Student: An exposed leucine sits among acidic side chains at this site on the Streptomyces acyl carrier protein. Here is that target's sequence: MNAAEVVNALLVQRFGVALADVTDETPLRTLRIDSLALEELRVLIEDQLDIDLEEVPLTPRDTVGRLVAAVNGMVPA

The starting design is an 81-residue minibinder: SLERLYKKEMRPALLDFIAYMRELKDLFRAGRMSVEEVQRKGNERIAKLAEEWRDHPKGPRLIRTAQSMVKRVARDLRADQ

The predicted pose of the binder on its target:
């Protein structure tokens, strides 16, 4: 699964987000992803893709598109 | 690898800590806990984790992450007051 598929699946399955509400421009906090939920999301993404996001700056004000891009940048080619 | 193994050992502790902090946030939202109490209880739990993990190679990272979570949660809750 690619970065977009992993992020979207976690948002839907773990955080109850309706997939129709998710666009690249959608801020995470508007999906009810606060700071704590974002930390949980980081842990789960790291687990599924076997990557390290520690030095990737992310806040709930970031969009889904920025999250996906950041995650994709950490996946080995 | 050893790095991957240590990271897998850290993950359950992080998820457990996140669940604990979510419970504290729920108490704040219910009016049963102040932001100061949320922060104090979060830091108290971190002290216990620091002792449990003091000899683990990923202990410093776990504690640093948990401390950042408490600070961000407290900031968010203060903004909601």
């Amino acid at each position: 699964m690619n970065a977009a598929e992993v992020v979207n699946a976690l948002l839907v399955q773990r955080f109850g987000v309706a997939l129709a509400d998710v666009t690249d421009e959608t801020p995470l906090r508007t999906l009810r992803i606060d700071s704590l939920a974002l930390e949980e999301l980081r842990v789960l993404i790291e687990d599924q893709l076997d990557i390290d996001l520690e030095e990737v700056p992310l806040t709930p004000r970031d969009t889904v598109g920025r999250l996906v891009a950041a995650v994709n940048g950490m996946v080995p080619a | 690898s050893l790095e991957r193994l240590y990271k897998k050992e850290m993950r359950p502790a992080l998820l457990d800590f996140i669940a604990y902090m979510r419970e504290l946030k729920d108490l704040f939202r219910a009016g049963r806990m102040s932001v100061e109490e949320v922060q104090r209880k979060g830091n108290e739990r971190i002290a216990k984790l620091a002792e449990e993990w003091r000899d683990h190679p990923k202990g410093p990272r776990l504690i640093r992450t948990a401390q950042s979570m408490v600070k961000r949660v407290a900031r968010d809750l203060r903004a909601d007051q």

Tutor: That leucine is the target's L36, on a helix that also carries E39, E40, V43, E46 and D47. The binder meets it with helices 1 and 3. All the structures and binding outcomes here are computer predictions, not measurements.

Student: In binder helix 1, R4 lies against the target's D50 and forms a salt bridge with it, while K7 only grazes the target's I51 and D52. Does R4M with K7D make the binder stickier?

Tutor: No, it is predicted to be far less sticky. M4 still touches D50 but cannot pair with its charge, and D7 has no stable contact. Losing positive charge and adding negative charge near an acidic surface probably hurts, though neither mutation can be blamed alone.

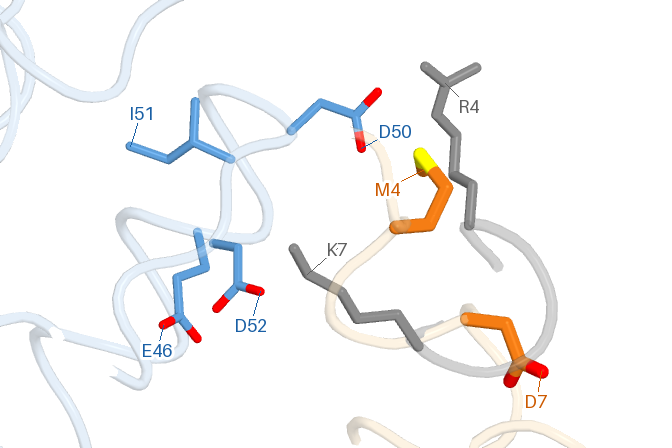
R4M and K7D near target E46, D50, I51 and D52, with old side chains gray, new ones orange and target residues blue. Dashes in these pictures mark polar contacts in a single prediction; a bond that most other predictions lack is treated as absent in the text.

Student: Binder I18 rests on the target's L36 and E40, while binder R75 has no lasting contact. I'm tempted to drop I18M with R75K. Would I miss a better binder?

Tutor: No, drop it; predicted binding declines sharply. The mutant has no reliable placement on the target, so there are no contacts to explain the loss.

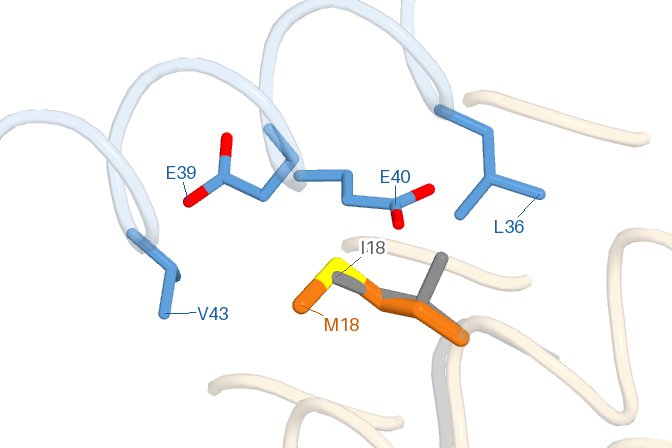
I18M with target L36, E39, E40 and V43.

Student: R72, in binder helix 3, forms a salt bridge with the target's E39. Does R72I make a weaker binder?

Tutor: Yes, weaker in the prediction. I72 lies against E39, and binder R4 loses its packing against target D50. An acidic side chain probably gains little from having a greasy neighbor in place of a charged partner.

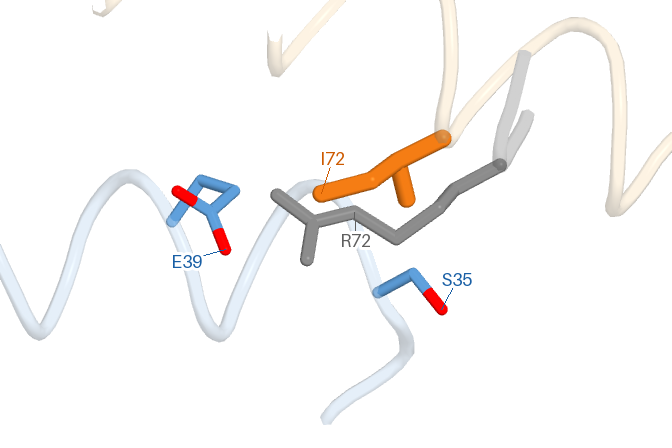
R72I with target S35 and E39.

Student: Further along helix 3, D76 hydrogen-bonds to the target's S35. I'm deciding whether to order D76E. Does it bind better or worse than the parent?

Tutor: Better; computed binding improves, and this mutant becomes the parent. E76 nestles against S35 and hydrogen-bonds to both its side chain and its backbone, while binder M69 gains contact with target L36. The extra methylene seems to give enough useful reach to outweigh the like charge of the target's nearby D34.

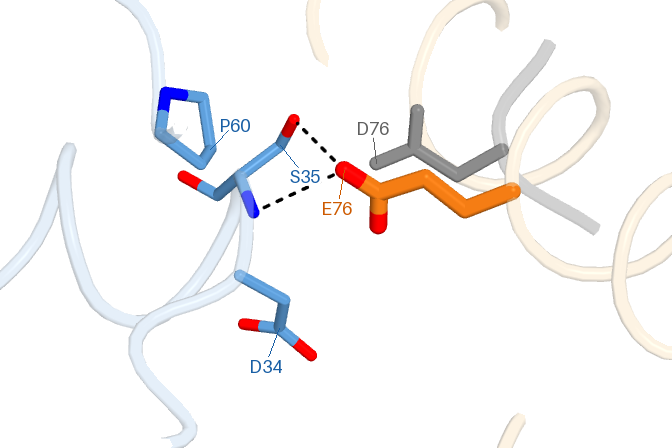
D76E with target D34, S35 and P60.

Student: Binder M21 touches the target's L36, and E76 has that hold on S35. M21L with E76D: keep or toss, binding-wise?

Tutor: Toss; modelled binding worsens. L21 still touches L36, but D76 retains only the side-chain hydrogen bond to S35, and binder M69 leaves L36. Undoing the previous gain could account for this, so the effect of M21L itself is unclear.

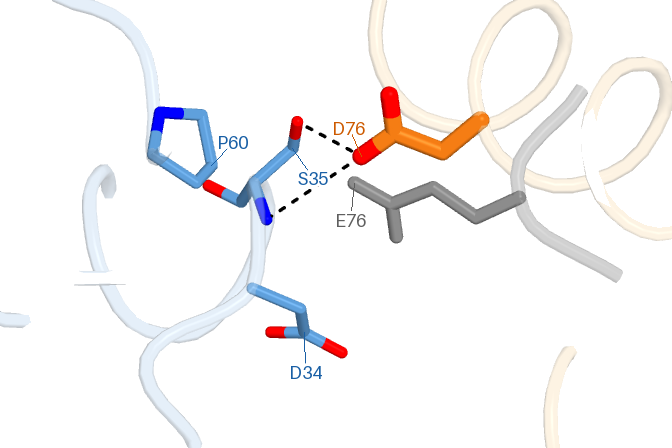
E76D with target D34, S35 and P60.

Student: In the current parent, binder R72 leans on the target's S35. Does R72L make the binder stickier?

Tutor: No, much less sticky, by the prediction. L72 sits against target E39, while binder R61 and M69 lose their packing with target E54 and L36, respectively. As with isoleucine, a purely hydrophobic side chain seems ill suited to this polar spot.

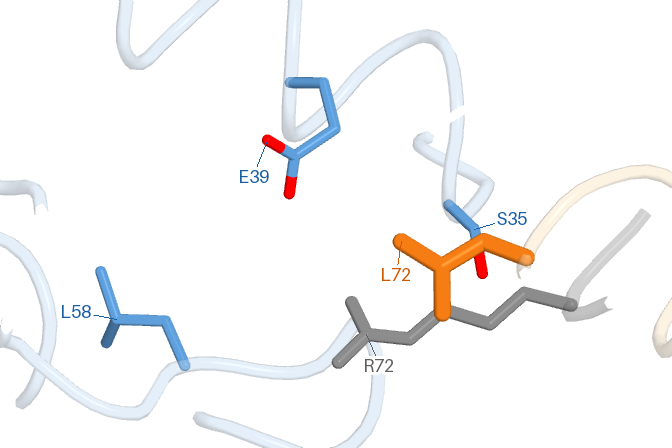
R72L with target S35, E39 and L58.

Student: Binder I18, in helix 1, now contacts the target's L36, E39 and E40. If I drop I18Y from the panel, am I missing a better binder?

Tutor: No, drop it; binding is expected to decline. Y18 reaches the same residues, but contacts shift elsewhere. Despite some gains, binder L14 parts from target V43, binder V73 from L36, and binder R64 from E54. The ring may be too bulky to let the surrounding surfaces settle together.

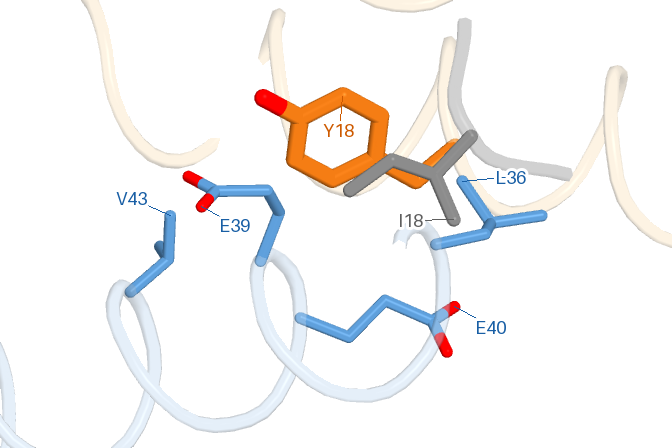
I18Y with target L36, E39, E40 and V43.

Student: One helical turn away, binder L14 rests on the target's V43. I was wondering whether L14Y weakens binding.

Tutor: Not weaker, just about equivalent as modelled, so the parent stays. Y14 keeps V43 and adds packing and a hydrogen bond with target E39. Binder K7 and K8 gain salt bridges while R64 loses its own. There appears to be room for a ring here, with gains and losses perhaps cancelling.

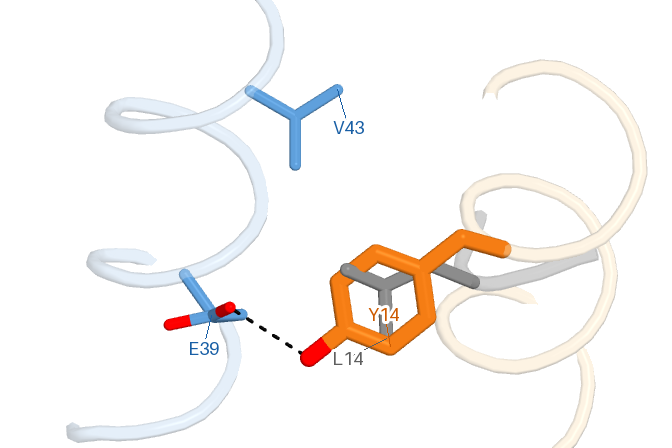
L14Y with target E39 and V43.

Student: R22, also in binder helix 1, makes a salt bridge with the target's E40. Before I order R22L, is it better or worse than the parent?

Tutor: Worse; predicted binding drops. L22 finds the target's L36 but offers E40 no polar partner, and the new hydrophobic contact apparently fails to make up for that.

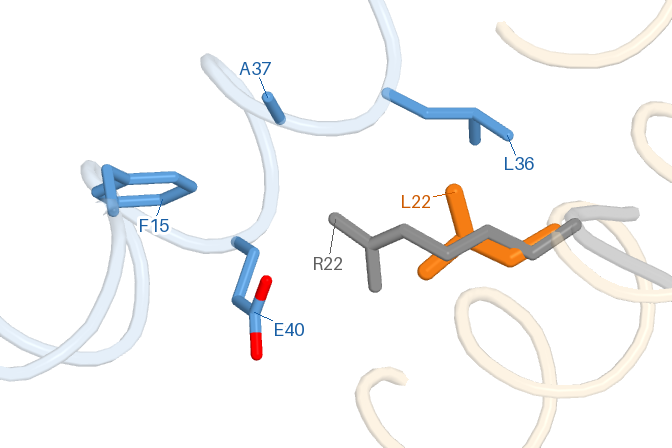
R22L with target F15, L36, A37 and E40.

Student: Binder R61, in helix 3, lies against E54 in a target loop and pairs with its charge. R61E: keep or toss?

Tutor: Either. Computed binding is about the same, and the parent keeps R61. E61 puts a negative charge close to E54, which ought to be unfavorable, so the contacts don't explain the tolerance. Perhaps water screens the charges here.

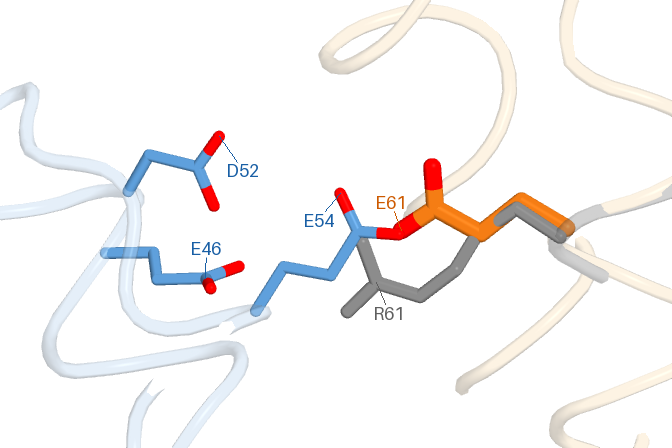
R61E with target E46, D52 and E54.

Student: Back to binder R4, with its packing and salt bridge to the target's D50. Does R4H make the binder stickier?

Tutor: No, it is predicted to be about equally sticky, and is not carried forward. H4 still touches D50 and hydrogen-bonds to it, which may be an adequate substitute for the salt bridge.

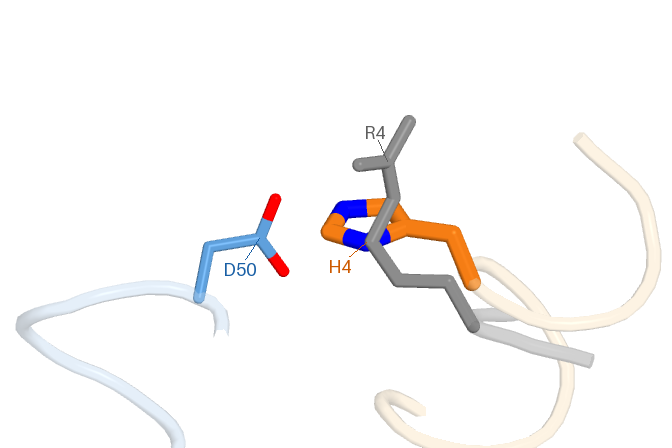
R4H with target D50.

Student: Binder R22 pairs with the target's E40, and binder R72 touches S35. I'm tempted to drop R22Y with R72N. Would that mean missing a better binder?

Tutor: Yes, keep it; it is predicted to bind better, and both mutations enter the parent. Y22 lies against target L36 and hydrogen-bonds to E40, while N72 stays against S35. Tyrosine plausibly combines the packing that leucine offered with a polar partner for E40, and asparagine keeps position 72 polar. Neither mutation appears alone, so the credit can't be divided.

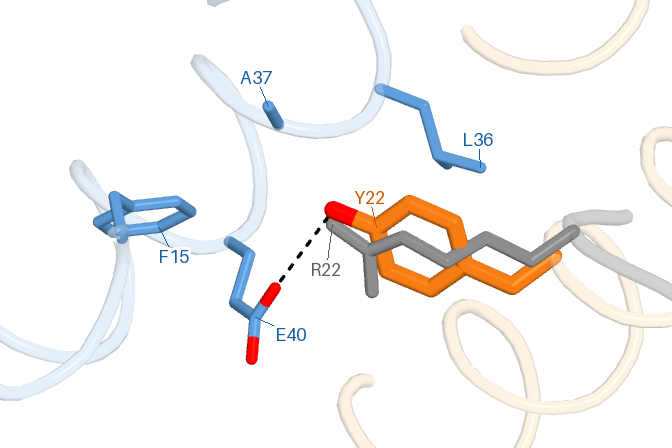
R22Y with target F15, L36, A37 and E40.

Student: Binder E76 still holds the side chain and backbone of the target's S35, close to the negative D34. Could you tell me whether E76N makes a weaker binder?

Tutor: Yes, weaker as computed. N76 escapes the like charge and still hydrogen-bonds to S35, but loses the backbone bond and the packing. Binder T65 also leaves target E39. Asparagine is as short as aspartate, which suggests that reach matters more than relieving the repulsion.

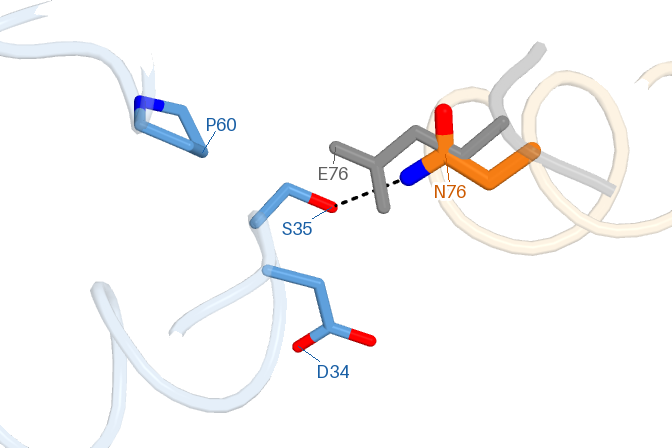
E76N with target D34, S35 and P60.

Student: Binder I18 remains seated against the target's L36, E39 and E40. I'm weighing an order for I18G. Better or worse than the parent?

Tutor: Far worse; predicted binding drops steeply. G18 scarcely reaches L36, and its neighbors rearrange: binder L15 moves from target V43 to E40, and binder Y22 swaps its hydrogen bond from E40 to D34. Glycine probably leaves a hollow in the interface, and its flexibility may also loosen the helix.

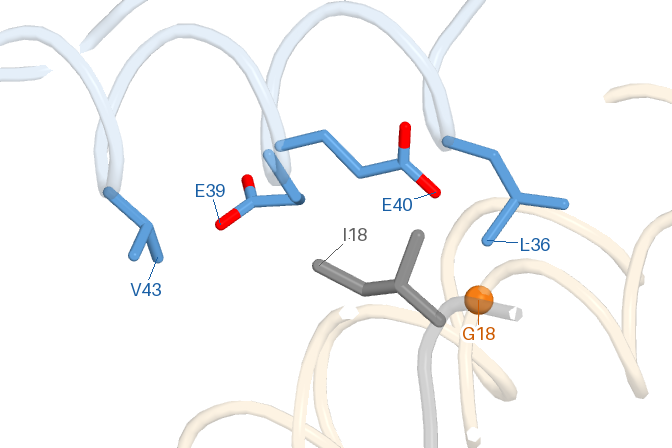
I18G with target L36, E39, E40 and V43.

Student: Take the same isoleucine, with the same contacts. I18V: keep or toss?

Tutor: Either; modelled binding is essentially unaffected, and I18 stays in the parent. V18 gives up target E39 but keeps L36 and E40. Valine is branched like isoleucine and only a carbon smaller, so it seems to fill enough of the space.

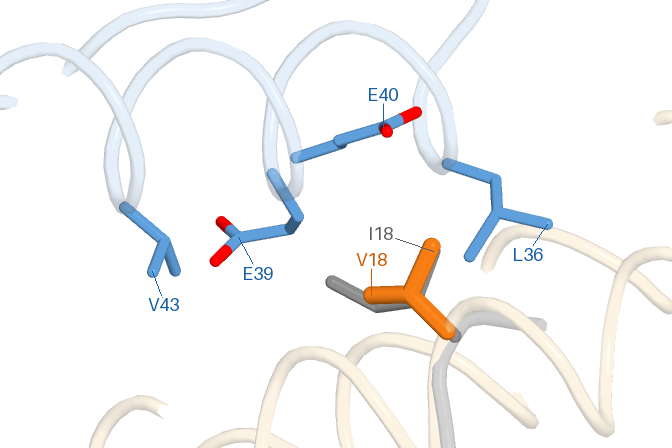
I18V with target L36, E39, E40 and V43.

Student: Binder E76 sits near the target's D34 while bonding to S35. Does reversing its charge with E76K make the binder stickier?

Tutor: No, less sticky in the prediction. K76 makes no persistent contact with the target, even with D34. Lysine has length but cannot accept hydrogen bonds as a carboxylate does, which probably costs it the hold on S35.

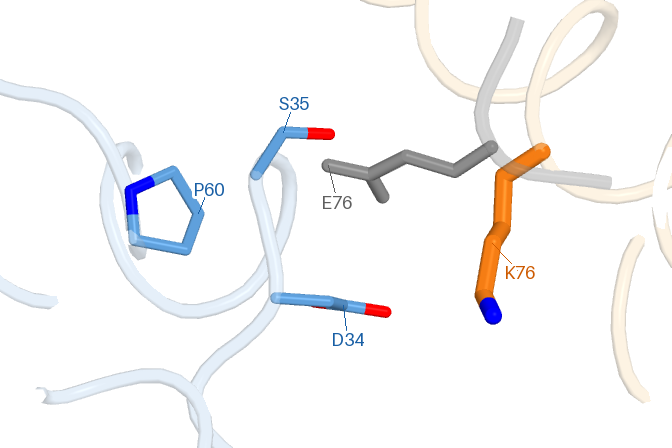
E76K with target D34, S35 and P60.

Student: In this parent, binder R61 forms salt bridges with the target's E46, D52 and E54, and lies against E54. Would dropping R61K mean missing a better binder?

Tutor: No, it is expected to bind about the same, so the parent stands. K61 keeps only the packing and salt bridge with E54, and binder R64 loses its bridge to that residue. Together with R61E, this suggests that position 61 contributes less than its contacts imply.

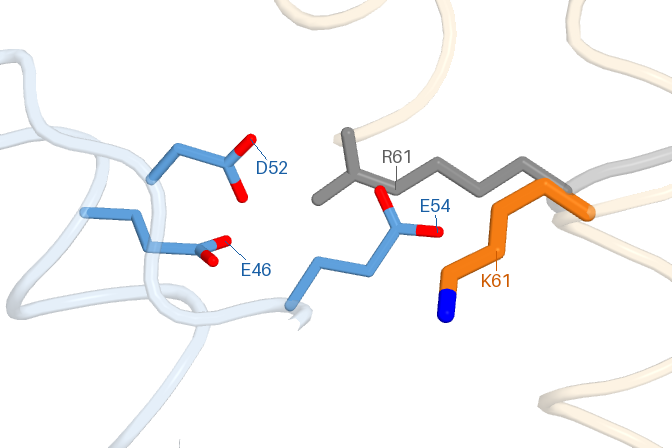
R61K with target E46, D52 and E54.

Student: K25, in binder helix 1, makes a salt bridge with the target's loop residue D34. Might K25A be a weaker binder?

Tutor: Yes, it is predicted to be weaker. A25 has no lasting contact with the target. Binder R4 gains packing on target D50, and binder Y22 a hydrogen bond to the backbone of target A37, but these apparently cannot replace the charge pair with D34.

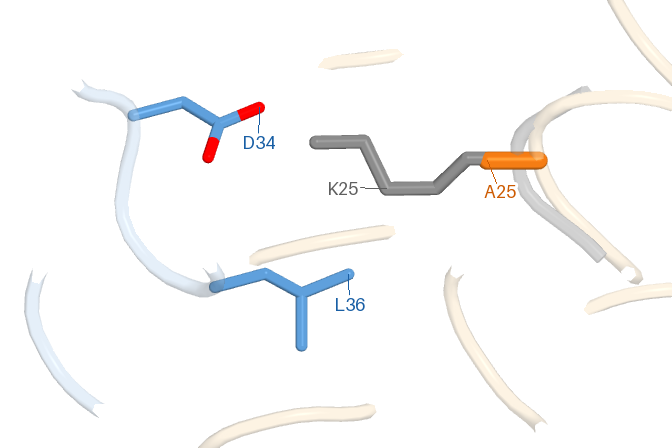
K25A with target D34 and L36.

Student: Binder R11, in helix 1, lies across the target's V43, E46 and D47. It also forms a salt bridge with D47 and hydrogen-bonds to the backbone of E46 and I51. If I order R11I, does it bind better or worse than the parent?

Tutor: Better; computed binding improves, and R11I is carried forward. I11 sits against V43 and D47 without those polar bonds. Meanwhile binder K7 gains packing and a salt bridge with target E46, binder R4 settles against D50, and binder E3 is no longer close to the like-charged D52. A compact hydrophobic side chain may suit V43 while leaving its neighbors room to meet the acids.

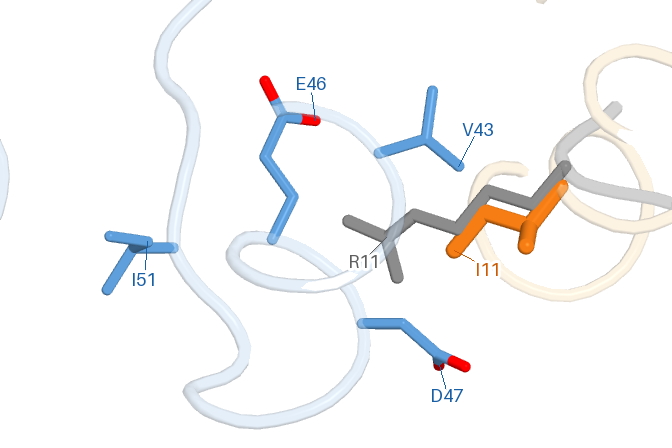
R11I with target V43, E46, D47 and I51.

Student: Which design comes out best overall?

Tutor: The one carrying R11I, R22Y, R72N and D76E. It is predicted to bind far better than the start, with a confidently modelled interface. Its sequence is: SLERLYKKEMIPALLDFIAYMYELKDLFRAGRMSVEEVQRKGNERIAKLAEEWRDHPKGPRLIRTAQSMVKNVARELRADQ

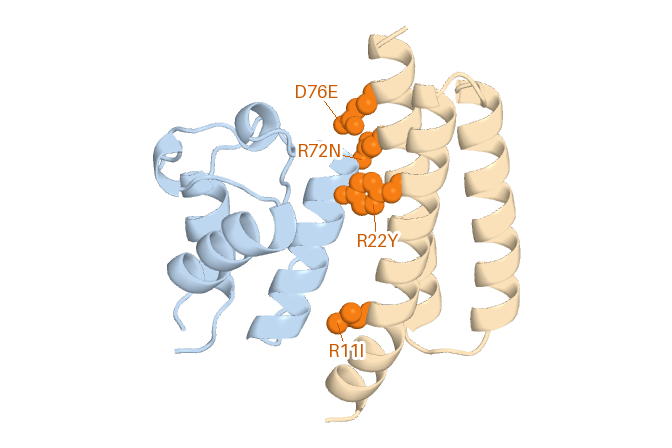
The whole final complex, with the target pale blue, the binder pale orange and side chains that differ from the start as orange spheres.

Student: So what does this target want from a binder?

Tutor: The predictions favor hydrophobic cover for the target's L36, V43 and L44, surrounded by polar partners for its acids. Binder I11, L14 and L15 gather on V43, with L15 also reaching L44, while binder I18, M21, Y22, M69 and V73 surround L36. Position 18 does best with a compact, branched side chain, isoleucine or valine. Position 11 prefers isoleucine to arginine, and position 14 can take tyrosine.

Around that core, they favor lysine at binder position 25 for the target's D34, a side chain at 22 that can bond to E40, and glutamate at 76 to reach the backbone of S35. Tyrosine at 22 and asparagine at 72 are supported as a pair. Position 61 tolerates either charge, and position 4 accepts histidine.

They argue against glycine or a bulky ring at 18, leucine at 22, isoleucine or leucine at 72, and a shorter or positive side chain at 76. Removing the positive charges at 4 and 7 together, with an acid at 7, is also predicted to cost a great deal of binding.